# Antibody Fv variants against a SnoaL-like protein

The target was a bacterial SnoaL-like domain-containing protein.

Target sequence: MDIRATLTELCEAFNAHDLDRIMAFFADDCVLEMPRGAEPWGTRCEGKRSVRDALATRFEGLPDVHYGSGQHFADEAANTGMSKWTLTGTTREGVKKEVRGCDFYTFRDGKVIRKDSYWKIVE

Starting Fv, numbered sequentially along each chain: VH: QVQLVQSGAEVKKPGSSVKVSCKASGYTTTSLVIHWVRQAPGQGLEWIGVIISLEDKTAYNQKFKGRATITADKSTSTAYMELSSLRSEDTAVYYCAREYFDFDEDVFLLDVWGQGTLVTVSS VL: QIQLTQSPSSLSASVGDRVTITCSASSSRLYMYWYQQKPGKAPKAWIYKTSNLQSGVPSRFSGSGSGTDYTLTISSLQPEDFATYYCQQYKGGRATFGGGTKVEIK

A model of the two together, with the target as the first chain:
């Protein structure tokens, strides 16, 4: 599989806010580790349904969210990839956000089994 | 500190309409995200709908579609809920509540509530 | 449409009792929210994101759960805790409340 090409297509699906297209990249037993939470790994969402619900919440909170300036990296031998990007968006209350972040991906049989997300803290 | 102050109690006849106001103070933004919730005597909370004033968007509980109209006046920081074709079962306390969104935690919370407006529908 | 079913609808308890209230969703949720309401007063936000206490909420309160099943627990009931508790969820910008659980003096 071409991991870099897959990550490019996945980023395009995120920017379209197309949850069906996004979730087609994920395995049924996938895990999302969100950039925030009570644990050192953030909030962990297990399974397609939980991951889909978490992503839907992000789109609801930032209806215009866009992941720009994307760069994608791959280690084919380790079945891993990384995307870094600049997130922009406006909250429903009109507060503008801009933050740099990255996601680490683990693949199995051409599907994402883990998405581990990290965001810069803007203070 | 955000506060929501609602208009006073009303007594209405069946078939008429009521318009309840909810004035926000302590806001530092120009946008309001206000939910309306009612509670009939001795009953639970029932969601009516929401307005996102920045986007001029509303959503309604299907039960009230066609009878409820939620509006906002950004210049006065006031939201309104109008309910038409009133029936005796519309007798309730009507609350407005502010939606708080935490970007970093993806939290939606009704954190500030108005004092409530009793609407009594009797023949 | 998401339905939330709270159990029990009411309970009688004594000061010092451990109280547990359940909320079942018709489909899996990521988070559950809880509100406390005293007679004649507006609801107050109480627990957010399943387990996080709002500022000023006593540590005897806790929330837990995942999927379709969520709980609010009071470890040692105090006189000021007699109220009605509602669970609530968000989906698609829409809110849904449970039917409420009234906690009464025994």
């Amino acid at each position: 599989m071409d991991i870099r090409a897959t990550l490019t297509e996945l980023c395009e699906a995120f920017n379209a806010h197309d949850l069906d297209r996004i979730m087609a990249f994920f395995a049924d037993d996938c895990v999302l580790e969100m950039p925030r939470g009570a644990e050192p790994w953030g909030t962990r969402c297990e399974g397609k349904r939980s991951v889909r619900d978490a992503l839907a919440t992000r789109f609801e909170g930032l209806p215009d969210v866009h992941y720009g300036s994307g760069q994608h990296f791959a280690d084919e031998a380790a079945n891993t990839g990384m995307s870094k990007w600049t997130l922009t968006g406006t909250t429903r209350e009109g507060v503008k956000k801009e933050v740099r972040g990255c996601d680490f991906y683990t693949f199995r049989d051409g599907k994402v089994i883990r998405k581990d997300s990290y965001w810069k803290i803007v203070e | 500190q955000v506060q929501l102050v609602q208009s006073g109690a009303e007594v209405k006849k069946p078939g008429s309409s009521v318009k309840v106001s909810c004035k926000a103070s302590g806001y530092t933004t120009t946008s309001l995200v206000i939910h309306w919730v009612r509670q009939a005597p001795g009953q639970g909370l029932e969601w009516i709908g929401v307005i996102i004033s920045l986007e001029d968007k509303t959503a309604y509980n299907q039960k009230f579609k066609g009878r409820a109209t939620i509006t906002a006046d950004k210049s006065t920081s006031t939201a309104y809920m109008e309910l038409s074709s009133l029936r005796s079962e519309d007798t309730a306390v009507y609350y407005c509540a502010r939606e708080y969104f935490d970007f970093d935690e993806d939290v939606f919370l009704l954190d500030v509530w108005g004092q409530g407006t009793l609407v009594t529908v009797s023949s | 449409q998401i339905q939330l079913t709270q159990s029990p609808s009411s309970l009688s308890a004594s000061v010092g009792d451990r109280v547990t209230i359940t909320c079942s969703a018709s489909s899996s949720r990521l988070y559950m929210y809880w509100y406390q309401q005293k007679p004649g007063k507006a609801p107050k936000a109480w627990i957010y994101k399943t387990s996080n206490l709002q500022s000023g909420v006593p540590s005897r309160f806790s929330g837990s759960g995942s999927g379709t099943d969520y709980t609010l627990t009071i470890s040692s009931l105090q006189p000021e805790d007699f109220a009605t508790y509602y669970c609530q969820q968000y989906k698609g910008g829409r809110a849904t409340f449970g039917g409420g659980t009234k906690v009464e003096i025994k």

All structures and binding effects described here were predicted by computation, and none was measured experimentally.

## 1. VL Tyr31Trp

The prediction for VL Tyr31Trp gave its effect on binding as favorable, and this variant replaced the starting Fv as the template. In CDR-L1, tyrosine and tryptophan both rested against target Thr43. The larger indole may have covered that surface better, but the contacts alone did not explain the gain.

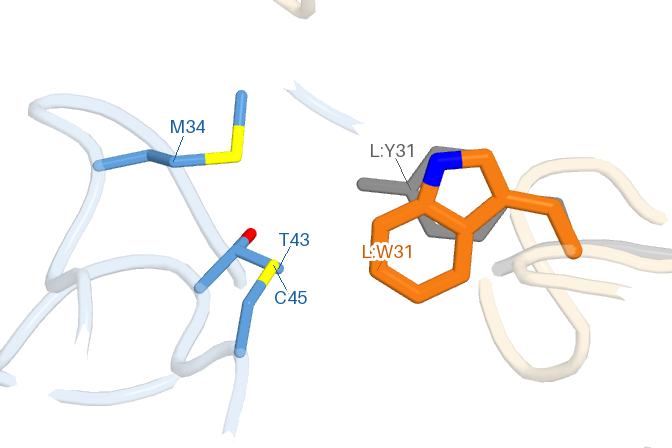
VL Tyr31Trp, with the old side chain in gray, the new one in orange, and target Met34, Thr43 and Cys45 in blue. The close-ups each come from a single predicted structure, whose polar contacts are dashed; a bond that most other predictions lack is treated as absent in the text.

## 2. VH Val33His

Predicted affinity fell sharply after VH Val33His, relative to the template. The CDR-H1 valine had lain against target Arg92, whereas the histidine variant could not be placed reliably on the target. A larger, more polar ring may have fitted poorly beside the arginine, though there was no dependable structure to confirm it. Valine stayed.

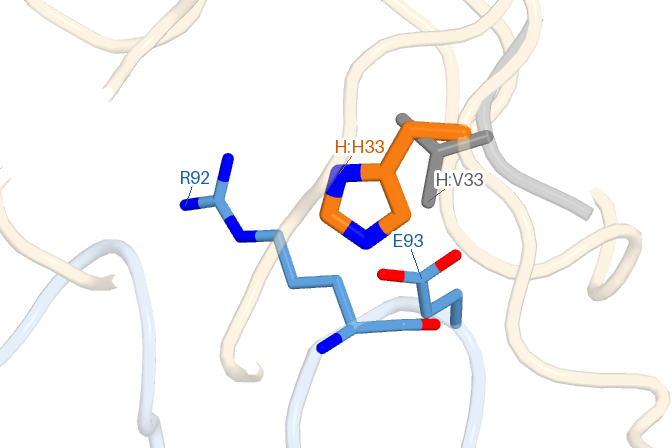
VH Val33His laid onto the template's pose, with target Arg92 and Glu93.

## 3. VH Arg98Val

It seemed from the model that VH Arg98Val left affinity lower, and it was dropped. Neither residue, at the base of CDR-H3, made a persistent contact with the target. In the variant, however, VH Glu99 lay close to target Glu93. Removing a positive charge plausibly left the repulsion between these carboxylates less well compensated.

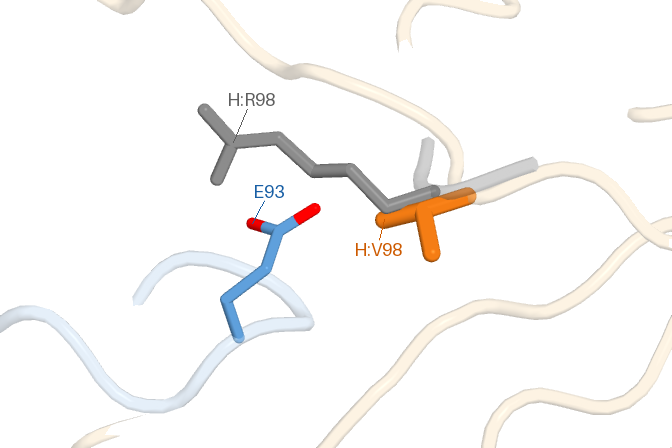
VH Arg98Val, shown with target Glu93.

## 4. VH Phe101Trp

Modelled binding was roughly preserved under VH Phe101Trp, and the template kept phenylalanine. Both rings, in CDR-H3, lay against target Gly61 and Leu62, and the indole also reached target Thr91. Elsewhere, VH Phe108 came against target Arg92, while VH Ser31 lost its hydrogen bond to that arginine's backbone. The site apparently had room for a larger aromatic, with gains and losses about cancelling.

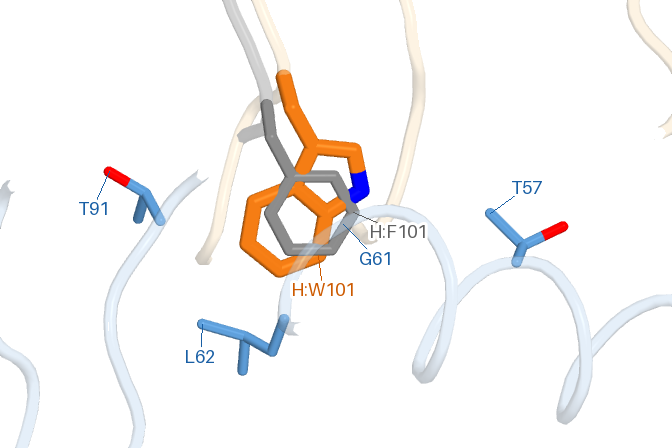
VH Phe101Trp, with target Thr57, Gly61, Leu62 and Thr91.

## 5. VH Thr29Ser

The computed effect of VH Thr29Ser on binding was essentially null, so the template was unchanged. The CDR-H1 threonine had hydrogen-bonded to the backbone of target Glu93 and touched target Gly94. Serine, with the hydroxyl but without the methyl, kept only the hydrogen bond, suggesting that the Gly94 contact was worth little.

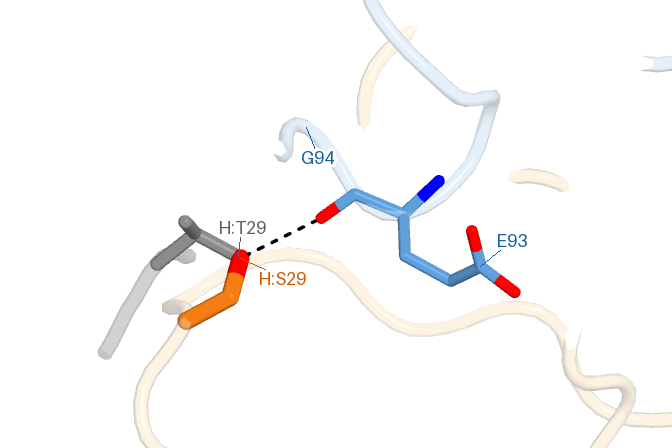
VH Thr29Ser, with target Glu93 and Gly94.

## 6. VL Leu30Ala

Against the template, predicted affinity increased following VL Leu30Ala, and the substitution was carried forward. The CDR-L1 leucine had leaned on the target's helical residues Ser50, Asp53 and Ala54. Alanine still touched Asp53 and Ala54, and its backbone now hydrogen-bonded to Asp53.

Next door, VL Arg29 gained a backbone hydrogen bond to target Ser50 and a salt bridge to target Asp53. VH Phe108 also met target Arg92, while VL Trp31 left target Thr43. The shorter side chain probably let the loop settle against the helix and make better use of its main-chain polar groups.

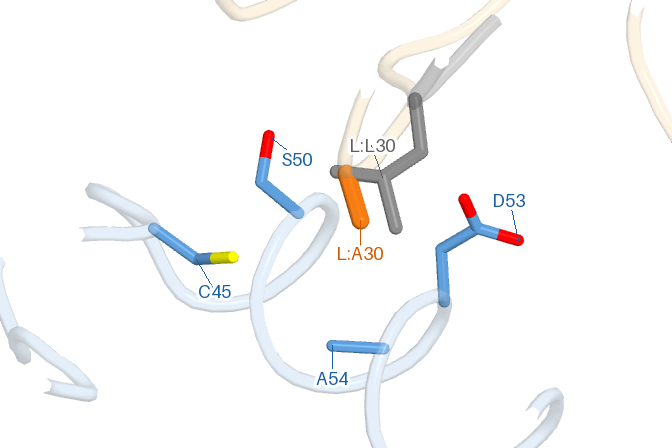
VL Leu30Ala, with target Cys45, Ser50, Asp53 and Ala54.

## 7. VL Gly92Tyr

VL Gly92Tyr appeared to leave computed affinity lower, and glycine was retained. This CDR-L3 position hydrogen-bonded through its backbone to target Glu60 with either residue, so the contacts did not account for the loss. The ring found no partner on the target, and it may have strained a loop conformation that suited glycine.

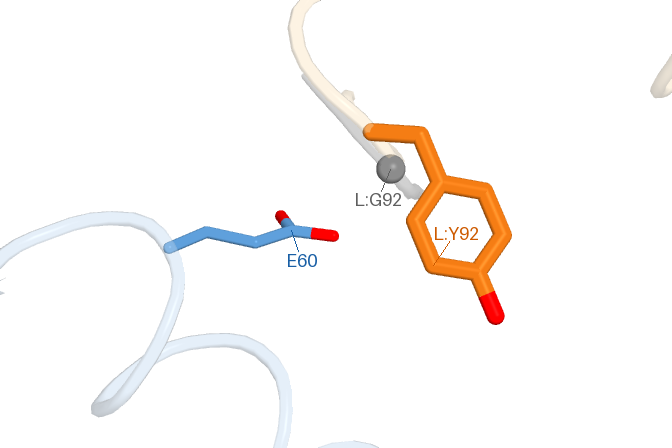
VL Gly92Tyr, shown with target Glu60.

## 8. VL Gly93Lys

Predicted binding was severely impaired under VL Gly93Lys, and the template stood. The CDR-L3 glycine had only grazed target Glu60, and lysine instead brushed target Arg92. Such faint contacts were little help in explaining so large a drop. A positive charge near the arginine, or the loss of glycine's backbone freedom, could have contributed.

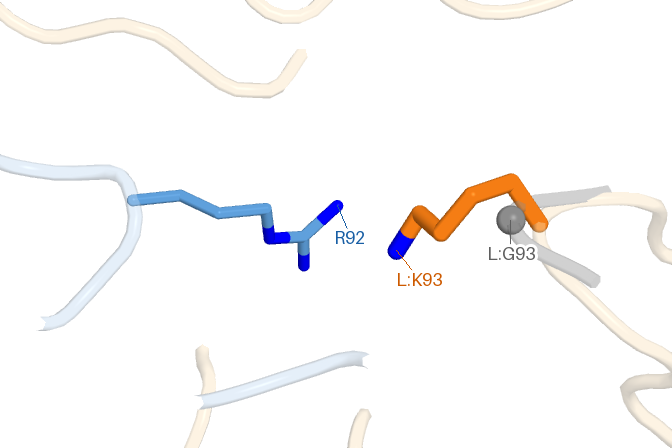
VL Gly93Lys, shown with target Arg92.

## 9. VH Phe108Arg

The prediction for VH Phe108Arg put its effect on binding as unfavorable, and it was not kept. The CDR-H3 phenylalanine had spread across target Thr57, Glu60, Gly61 and Arg92. Arginine stayed against Thr57 and formed a salt bridge with Glu60, but also brought its charge close to Arg92.

Elsewhere, VH Thr29 gained a hydrogen bond to the backbone of target Glu93, and VL Arg29 settled against target Asp53. Repulsion and the loss of aromatic packing presumably outweighed all these gains.

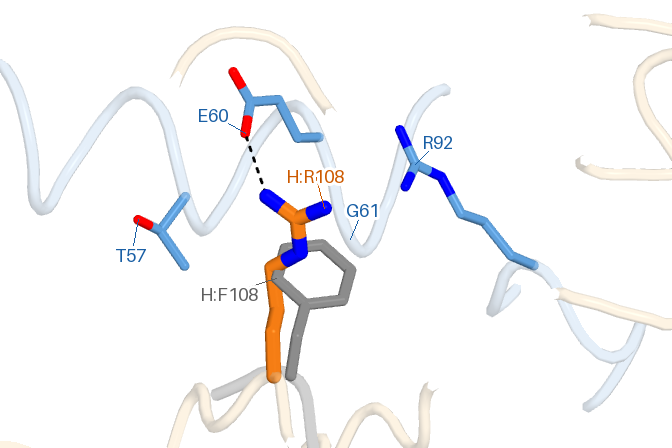
VH Phe108Arg, with target Thr57, Glu60, Gly61 and Arg92.

## 10. VH Phe101Ser

Modelled affinity dropped far below the template's following VH Phe101Ser, and the variant was discarded. Phenylalanine had covered target Gly61 and Leu62, with a backbone hydrogen bond to target Glu93. Serine hydrogen-bonded to Glu93 but offered none of that packing.

The Fv shifted, and VH Phe103 came away from target Leu62, Leu87 and Val99. New contacts from VH Val33 to target Glu93 and VL Trp31 to target Thr43 did not compensate, nor did a hydrogen bond from VL Ser28 to target Asp53. The ring at VH 101 thus seemed to help hold VH Phe103 in its hydrophobic site.

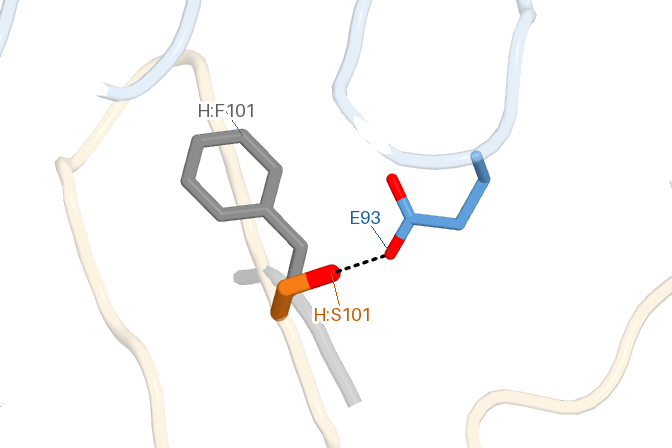
VH Phe101Ser, with the old binder laid onto the new pose and target Glu93 drawn.

## 11. VH Phe101His

It seemed that VH Phe101His left predicted affinity much lower, so phenylalanine remained. Histidine still met target Gly61 and Leu62 but lost the backbone hydrogen bond to target Glu93. In CDR-L1, VL Arg29 lost its hydrogen bond to target Ser50 and salt bridge to target Asp53, and VL Ala30 its hydrogen bond to Asp53.

VH Glu105 did reach target Arg36, and VL Trp31 target Thr43. Even so, a smaller, more polar ring apparently could not seat the Fv as phenylalanine had.

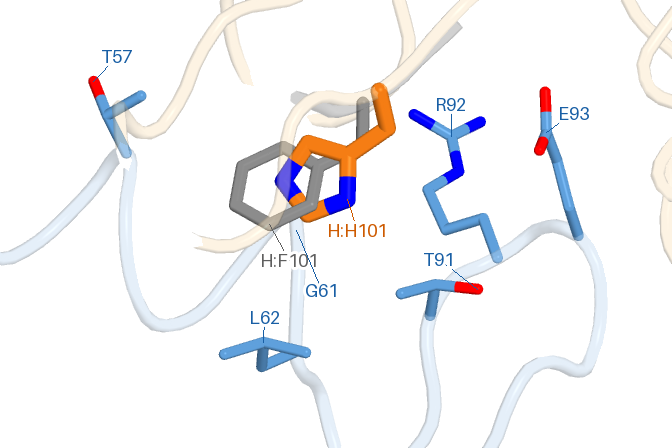
VH Phe101His, with target Thr57, Gly61, Leu62, Thr91, Arg92 and Glu93.

## 12. VH Leu32Phe

Computed binding improved under VH Leu32Phe, which entered the template. The CDR-H1 leucine had made no lasting target contact, and phenylalanine only skimmed target Glu93. However, VH Arg98 gained a salt bridge to that glutamate, and VL Trp31 returned to target Thr43. The benefit was probably indirect, perhaps through better support of the loops, and could not be assigned to any single contact.

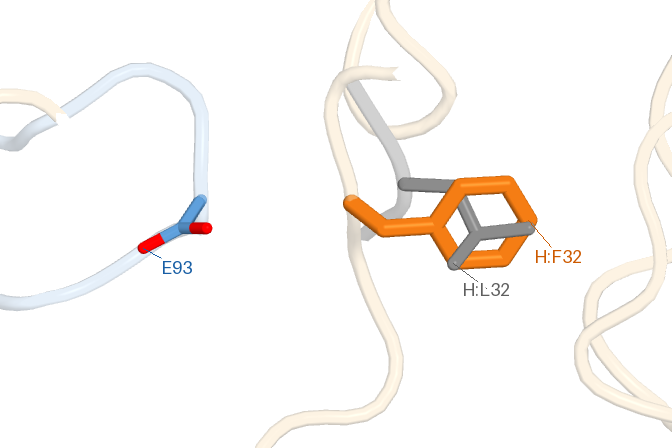
VH Leu32Phe, shown with target Glu93.

## 13. VH Glu99Asp

The predicted effect of VH Glu99Asp on binding came out as about null, and glutamate stayed. This CDR-H3 glutamate had formed a salt bridge with target Arg92. The shorter aspartate lost it and made only glancing contact with target Glu93, and the bridge from VH Arg98 to Glu93 disappeared too. Neither ion pair seemed essential, possibly because pairing charges barely repays the cost of taking them out of water.

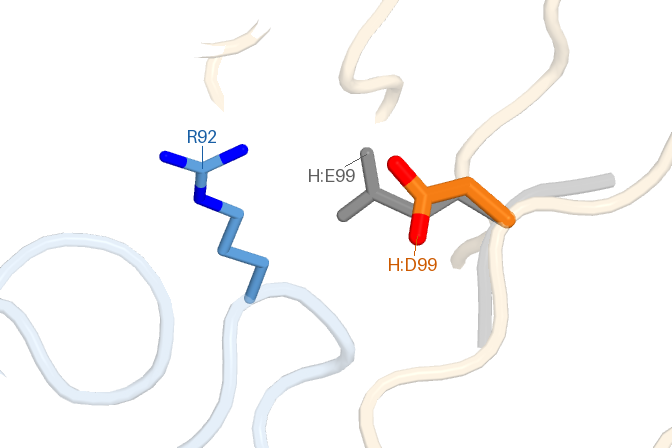
VH Glu99Asp, shown with target Arg92.

## 14. VH Phe101Tyr

With the template as reference, predicted affinity rose following VH Phe101Tyr, and the substitution was adopted. Tyrosine kept the ring against target Gly61 and Leu62, extended to target Thr91 and hydrogen-bonded to target Arg58. VH Phe103 also gained packing and a backbone hydrogen bond with Arg58, and VH Asp106 met target Thr57, while VL Trp31 left target Thr43.

Taken with the tryptophan, serine and histidine steps, this suggested that the site needed a large, mostly nonpolar aromatic ring, and that tyrosine's hydroxyl added a useful polar link.

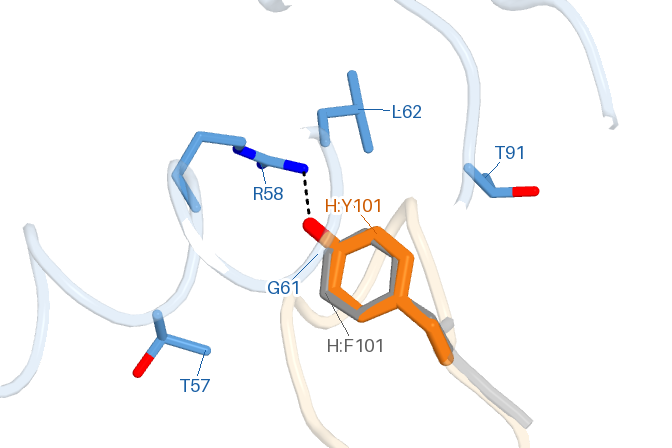
VH Phe101Tyr, with target Thr57, Arg58, Gly61, Leu62 and Thr91.

## 15. VH Val33Trp

Modelled binding was greatly impaired under VH Val33Trp, and the template was retained. Valine had rested against target Arg92, but tryptophan yielded no trustworthy arrangement of the complex from which to read contacts. Since histidine had fared similarly despite its different polarity, excess bulk was the simplest inference.

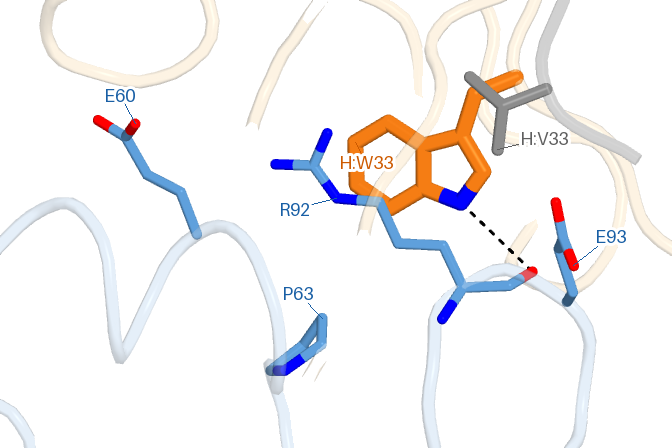
VH Val33Trp laid onto the template's pose, with target Glu60, Pro63, Arg92 and Glu93.

## The final design and the target's preferences

The best design was the variant from step 14, carrying VL Tyr31Trp, VL Leu30Ala, VH Leu32Phe and VH Phe101Tyr. Its predicted binding was far better than that of the starting Fv, and its interface was modelled with confidence.

Final sequence: VH: QVQLVQSGAEVKKPGSSVKVSCKASGYTTTSFVIHWVRQAPGQGLEWIGVIISLEDKTAYNQKFKGRATITADKSTSTAYMELSSLRSEDTAVYYCAREYYDFDEDVFLLDVWGQGTLVTVSS VL: QIQLTQSPSSLSASVGDRVTITCSASSSRAWMYWYQQKPGKAPKAWIYKTSNLQSGVPSRFSGSGSGTDYTLTISSLQPEDFATYYCQQYKGGRATFGGGTKVEIK

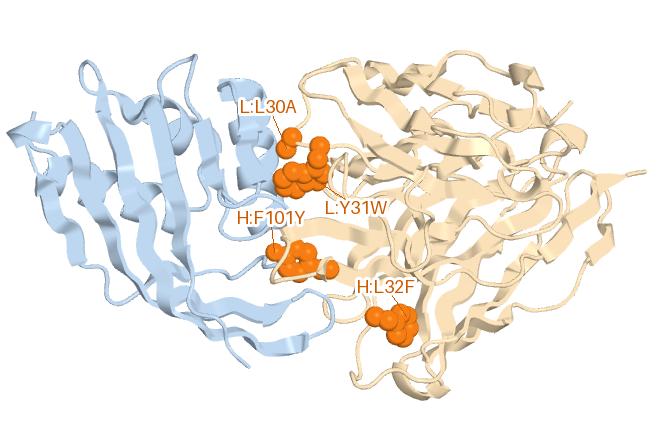
The final complex, with the target in pale blue, the binder in pale orange, and side chains that differ from the start as orange spheres.

CDR-H3 carried the center of the modelled interface. The predictions favored a large aromatic at VH 101, best of all tyrosine, which reached target Arg58. At VH 108 they preferred phenylalanine to arginine over target Thr57, Glu60 and Gly61. VH Phe103 sat among target Arg58, Leu62, Leu87, Lys97, Val99 and Trp119, and VH Asp106 formed a salt bridge with Arg58, although neither position was varied.

In CDR-L1, the predictions favored a small residue at VL 30, where alanine and the neighboring VL Arg29 engaged the target helix around Asp53. They also favored tryptophan at VL 31, which finally lay against target Met34, Cys45, Ala54 and Thr57. By the target's Arg92 and Glu93 loop, they preferred a compact valine at VH 33, phenylalanine at VH 32 and arginine at VH 98, while accepting either acid at VH 99 and either threonine or serine at VH 29.

The changes to avoid, by these predictions, were bulky rings at VH 33, small or polar replacements such as serine and histidine at VH 101, new positive charge near target Arg92, and large side chains in place of the glycines at VL 92 and 93.